Interviewer: The target is the DUF4476 domain-containing protein from Flavobacteriales.

Target sequence: MLYKQVSKSMGTKIIKSFFYINIILLTTMSSAQTVDIKVKFIKRYAYCNCIYVNNVRFDEKYLNDKFQISDKSIKEFIELGKITEHDREKIRSFTEKMAGGFYLIESPYYSESGSSNTITSMCLDFYESKELDKFIKKILKK

Starting nanobody, numbered sequentially: QVQLVESGGGLVQVGGSLRLSCVVSGSDFSTYIVGWYRQAPGKRREMVADILPFGNIYYAGSVKGRFTISRDNAKKTSYLQMNNVKPEDTGVYYCRLIGSGSYWGQGTQVTVSS

Computed backbone of the complex, before any changes:
Amino acid sequence: MLYKQVSKSMGTKIIKSFFYINIILLTTMSSAQTVDIKVKFIKRYAYCNCIYVNNVRFDEKYLNDKFQISDKSIKEFIELGKITEHDREKIRSFTEKMAGGFYLIESPYYSESGSSNTITSMCLDFYESKELDKFIKKILKK
Amino acid sequence: QVQLVESGGGLVQVGGSLRLSCVVSGSDFSTYIVGWYRQAPGKRREMVADILPFGNIYYAGSVKGRFTISRDNAKKTSYLQMNNVKPEDTGVYYCRLIGSGSYWGQGTQVTVSS
Repeated sequence: MLYKQVSKSMGTKIIKSFFYINIILLTTMSSAQTVDIKVKFIKRYAYCNCIYVNNVRFDEKYLNDKFQISDKSIKEFIELGKITEHDREKIRSFTEKMAGGFYLIESPYYSESGSSNTITSMCLDFYESKELDKFIKKILKK
Repeated sequence: QVQLVESGGGLVQVGGSLRLSCVVSGSDFSTYIVGWYRQAPGKRREMVADILPFGNIYYAGSVKGRFTISRDNAKKTSYLQMNNVKPEDTGVYYCRLIGSGSYWGQGTQVTVSS
């Protein structure tokens, strides 16, 4: 009788503890997944800004390039990352500071047009950088 | 005022080594790309090496495997280690900071003699 009551009461407390632990774990995992998704799309947004600012500065005809203006990937990343206007301004400013001069670097590769660049390659280096990761973590902490 | 001062140039024999330095003042050095460029007599200035703020490095094909670019952000200094130098490496070597615009040093002469 006493062992059954203690065993049943202990079993109920153990089940409730597992339930609360699982709720905490699911909540924690959901929050981590949400942050990872935001980081993912903020990084993609920063990459697009790196490409845009350097290509425009390299040749202003990029502003009206049909492939550029028809590509809505920036809007998609803003929506999927739920990136606020305030955070977009911070990301653009950081990108211009850290990566806005790549258009000035002449590539070592021959170009019949007379000028060449590696903007895409350098913007991938920016995308993969620890500096961008640290900056995004600062934005998301606030 | 941003200032760049190159040093370490001089006469070096074919196959020898030389280390160039670029000391920077008046800037937040750590956020700039640092480039090394060179100009041989009768030729246009050409890229030799670039090092990004992120540590990524780019070399001209003619120097890859022989030259090494590095940076020390604490000392606001970039280095160009030139190994196994060739006569075609002769020229004036310039460092460059690249951000929203660019800044150039005065240059240092490297002369490779046989």

Designer: None of these binders has been made or tested, so all structures and binding effects are predictions.

Interviewer: The first trial pairs Y58L in the binder's CDR2 with S100K in CDR3. What happens?

Designer: The pair is predicted to impair binding severely. Binder Y58 hydrogen-bonds to target S121 and D125 and rests against M122, while binder S100 has no stable contact. The variant cannot be placed reliably on the target. Leucine's inability to make those hydrogen bonds is a plausible cause, though the lysine may contribute.

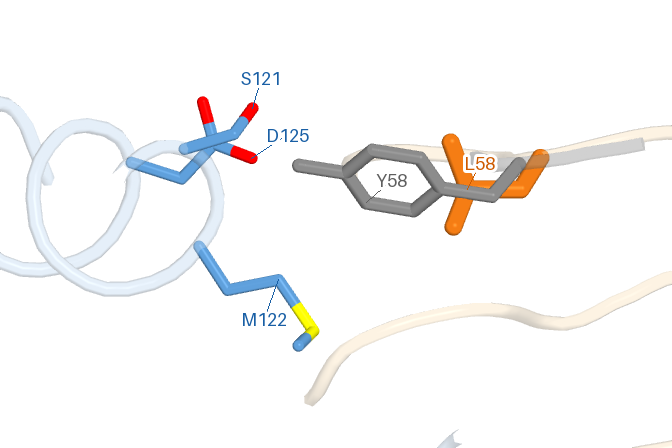
Y58L near target S121, M122 and D125, with the old side chain gray, the new one orange and target residues blue. Here and below, any dashes link polar atoms that lie close in one sampled model; a bond that most other predictions lack is treated as absent in the text.

Interviewer: What about D50V, in CDR2?

Designer: It is predicted to improve binding and is carried forward. Both aspartate and valine lie against target I105, but a hydrophobic side chain probably suits that isoleucine better than a charge, which is costly to bury. The gain comes even though binder F54 loses contact with target D125.

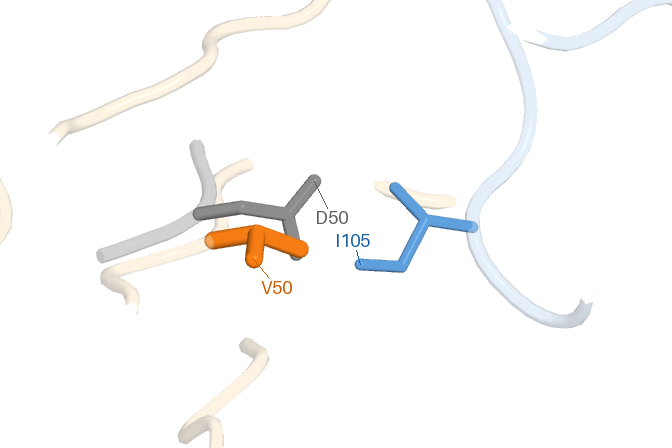
D50V beside target I105.

Interviewer: And F54S in CDR2 with R96Y in CDR3?

Designer: Together they are predicted to impair binding greatly. Binder F54 spreads across target M98, F102, F126, S129 and E131, whereas binder R96 only grazes target L104. No dependable pose emerges afterward. I suspect the loss of the large ring, but the mutations are not separated.

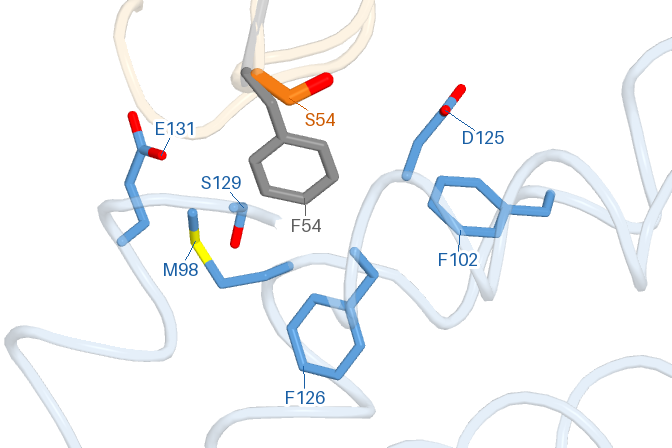
F54S, overlaid on the earlier design's pose, with target M98, F102, D125, F126, S129 and E131.

Interviewer: What does G99R do in CDR3?

Designer: This mutation is predicted to improve binding, so it joins D50V. The glycine hardly reaches target G101. The arginine forms a backbone-to-backbone hydrogen bond with it and leans on target K97, presumably through its hydrocarbon stem, since both are positive. Binder L52 also gains contact with target M122, and binder Y58 and R96 regain hydrogen bonds to target S121 and the L104 backbone. The loops may be better seated overall.

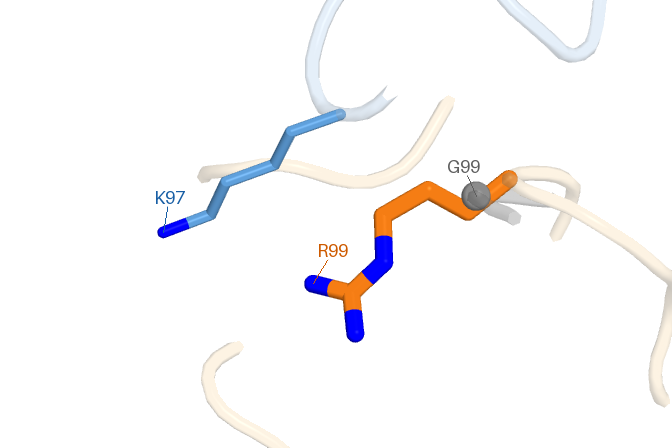
G99R beside target K97.

Interviewer: How does P53G in CDR2 compare with the best design so far?

Designer: It is predicted to impair binding sharply. The proline only brushes target M98 and E131, and glycine still brushes E131. The larger changes are next door: binder L52 leaves target M122 and D125, and binder F54 leaves M98. Proline restricts the backbone while glycine frees it, so P53 probably holds its neighbors in position.

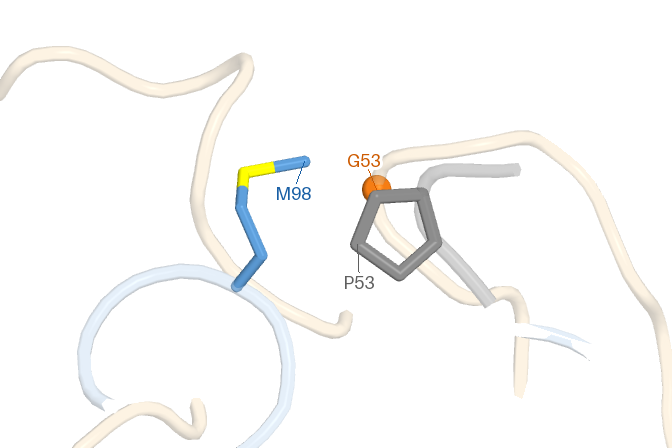
P53G near target M98.

Interviewer: Suppose CDR2 takes both F54V and Y58R.

Designer: That is predicted to impair binding by a wide margin. Valine keeps target S129 and E131 but misses M98, F102 and F126. Arginine keeps the hydrogen bond to target S121 and forms a salt bridge with D125, yet gives up M122. In the binder's CDR3, R96 loses its bond to target L104, and I98 loses target G101. The salt bridge apparently cannot make up for the lost packing.

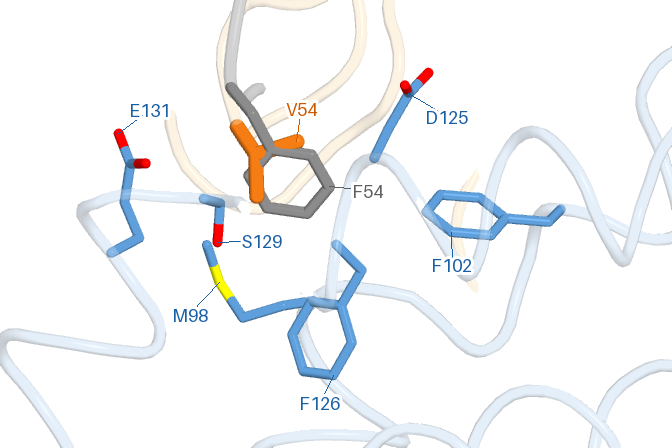
F54V with target M98, F102, D125, F126, S129 and E131.

Interviewer: What about Y58S alone?

Designer: It is predicted to impair binding. Serine retains a hydroxyl but seems too short for the tyrosine's target partners, S121, M122 and D125, and merely skims P108. Binder R96, I98 and S100 also lose contacts with target L104, I105 and Y103, respectively. This suggests that the ring matters both for packing and for placing the hydroxyl.

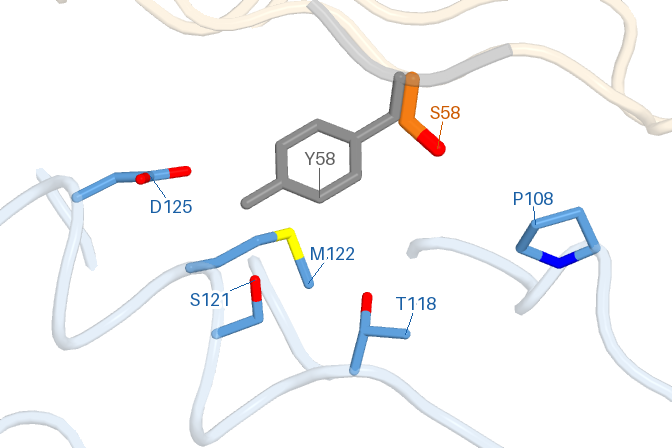
Y58S with target P108, T118, S121, M122 and D125.

Interviewer: How do P53Y and F54M fare together in CDR2?

Designer: They are predicted to impair binding. Tyrosine engages the target more than proline does, touching M98 and E131 and hydrogen-bonding to the M98 backbone. Methionine, however, covers target D125, F126 and S129 while giving up the phenylalanine's M98, F102 and E131. Binder L52 loses target F102 and M122, and binder T31 loses K97. The new contacts appear not to repay those losses.

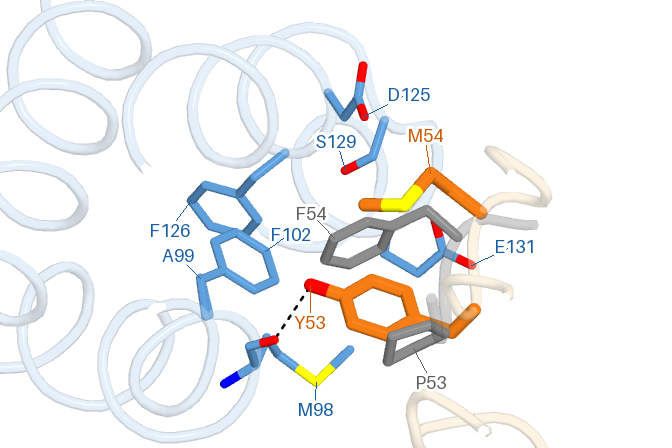
F54M and P53Y with target M98, A99, F102, D125, F126, S129 and E131.

Interviewer: And the combination of F54I, Y58N and S100Q?

Designer: It is predicted to impair binding heavily. It replaces both CDR2 rings that lie on the target's helices, along with the CDR3 serine whose backbone bonds to target Y103. The resulting pose is too uncertain to read contacts from. Losing the rings is a likely explanation, but no single mutation can be blamed.

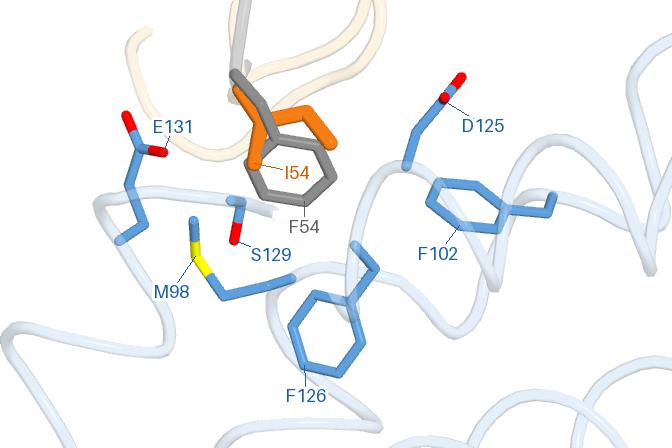
F54I with target M98, F102, D125, F126, S129 and E131.

Interviewer: What comes of L52Q with P53H, also in CDR2?

Designer: These are predicted to impair binding drastically. Leucine sits against target F102, M122 and D125, which the polar glutamine only grazes. Histidine contacts target M98 and hydrogen-bonds to its backbone, but binder F54 loses M98, and binder T31 loses both K97 and M98. Poorer hydrophobic packing and an altered loop could each play a part.

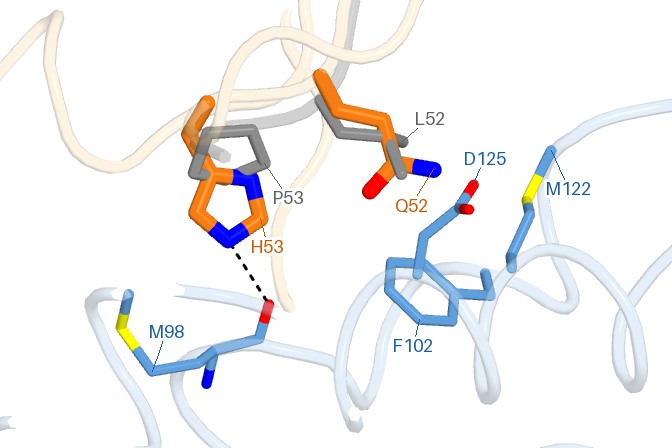
L52Q and P53H with target M98, F102, M122 and D125.

Interviewer: Take F54K with R96I and I98D in CDR3.

Designer: The three are predicted to impair binding very substantially. Beforehand, binder F54 covers its largely hydrophobic patch, R96 bonds to the target's L104 backbone, and I98 lies against target G101, L104 and I105. Afterward there is no trustworthy pose. Putting charges at two hydrophobic contacts is probably unfavorable, and isoleucine cannot supply arginine's side-chain hydrogen bond.

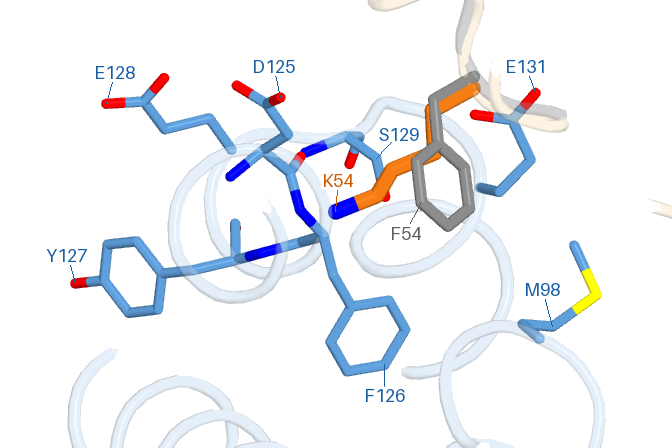
F54K, overlaid on the earlier design's pose, with target M98, D125, F126, Y127, E128, S129 and E131.

Interviewer: What about I33N in CDR1 with G101Y in the binder's CDR3?

Designer: The pair is predicted to improve binding, and both carry forward. Asparagine keeps isoleucine's contacts with target F102 and I105. The tyrosine has no lasting contact, where glycine just brushed target L104. The gains lie at target E106, which now meets binder framework Y37 through packing and a hydrogen bond, and binder R96 through a salt bridge. These may outweigh the contacts that binder I98, R99 and S100 lose with target G101 and Y103. The local contacts do not reveal which mutation drives the shift.

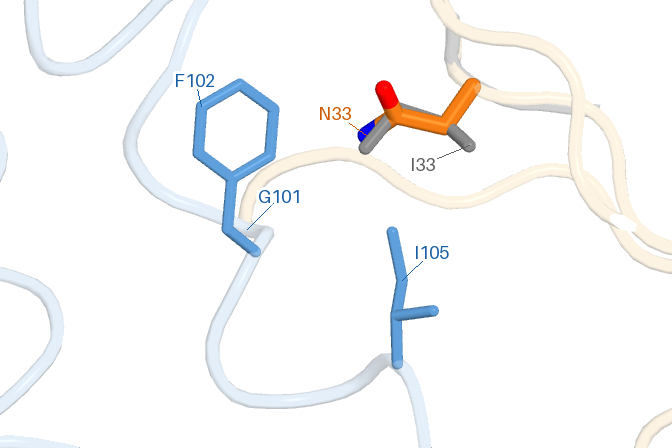
I33N with target G101, F102 and I105.

Interviewer: How does N56A in CDR2 do?

Designer: It is predicted to impair binding. Alanine still touches target D125 but lacks the amide that hydrogen-bonds to it. Binder L52 also loses D125, and binder F54 loses target M98 and E131, so that bond may help anchor the loop.

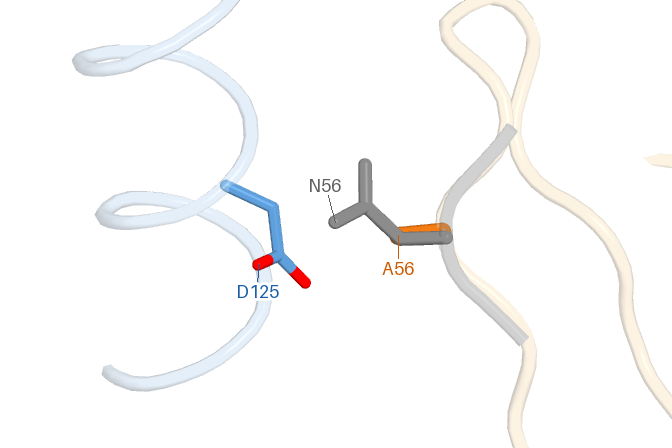
N56A beside target D125.

Interviewer: And T31S in CDR1, I57P in CDR2 and Y101G in CDR3?

Designer: This set is predicted to improve binding and becomes the best design so far. Serine keeps target K97 but drops threonine's contact with M98. Binder position 57 has no persistent contact either way, the restored glycine brushes target L104, and binder R99 comes off target K97. These contacts do not explain the gain. Proline might stiffen CDR2, but its effect is not isolated.

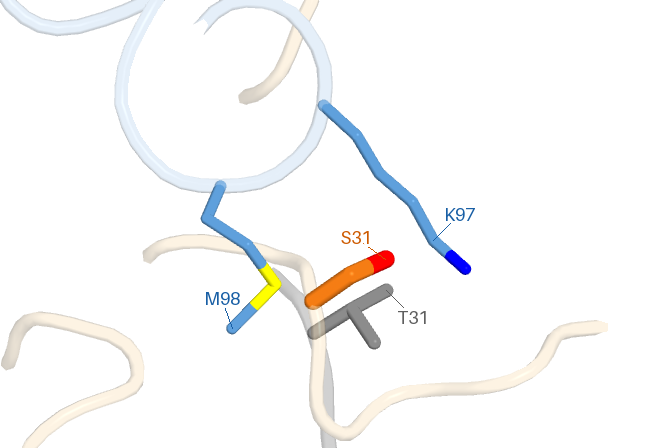
T31S with target K97 and M98.

Interviewer: What does Y58G do to that design?

Designer: It is predicted to impair binding severely. Without a side chain, the position loses target S121, M122 and D125. Binder Y37 and R96 also release target E106, while binder M47 picks up target I105 and binder R99 returns to K97. Such distant changes suggest that the tyrosine helps orient the whole nanobody.

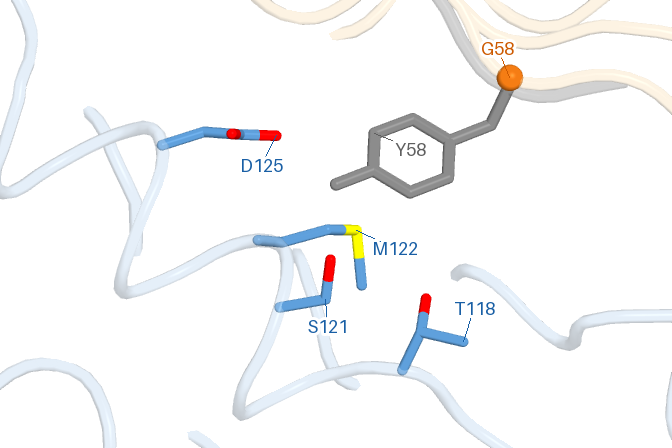
Y58G with target T118, S121, M122 and D125.

Interviewer: Which design is best overall?

Designer: The one combining T31S, I33N, D50V, I57P and G99R. It is predicted to improve binding greatly over the start, with a confidently modelled interface.

Final sequence: QVQLVESGGGLVQVGGSLRLSCVVSGSDFSSYNVGWYRQAPGKRREMVAVILPFGNPYYAGSVKGRFTISRDNAKKTSYLQMNNVKPEDTGVYYCRLIRSGSYWGQGTQVTVSS

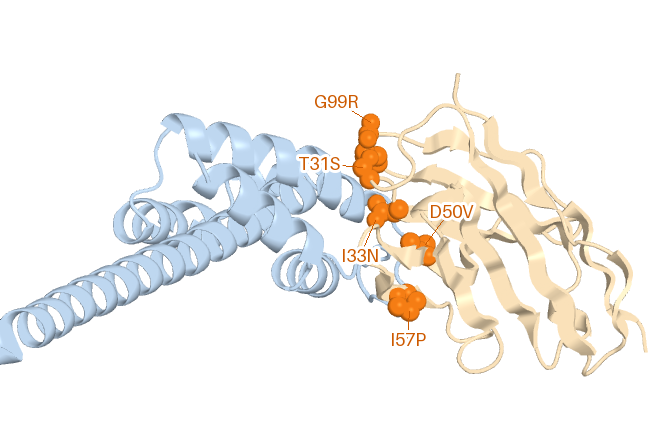
The final complex, with the target pale blue, the binder pale orange and side chains that differ from the start as orange spheres.

Interviewer: What does this target want from a binder?

Designer: The predictions favor a well-shaped CDR2 against the target's helices. That means hydrophobic L52 on target F102 and M122, P53 to support the loop, and aromatic F54 across target M98, F102 and F126. Binder N56 and Y58 supply hydrogen bonds to target D125, and the tyrosine also reaches S121 and M122. Every variant replacing F54 fares worse, though each carries other mutations too.

Around target L104 and I105, the predictions favor nonpolar side chains, with binder I98 on both and V50 on I105, although polar N33 is accommodated nearby. Charged target residues find complementary partners: E106 has binder Y37 and R96, and K97 forms a salt bridge with binder D28, with S31 alongside. Arginine is preferred to glycine at binder position 99.

The predictions argue against shrinking Y58, putting glycine at 53, removing the amide at 56, placing charges on the hydrophobic patches, and trading broad packing for a new polar contact.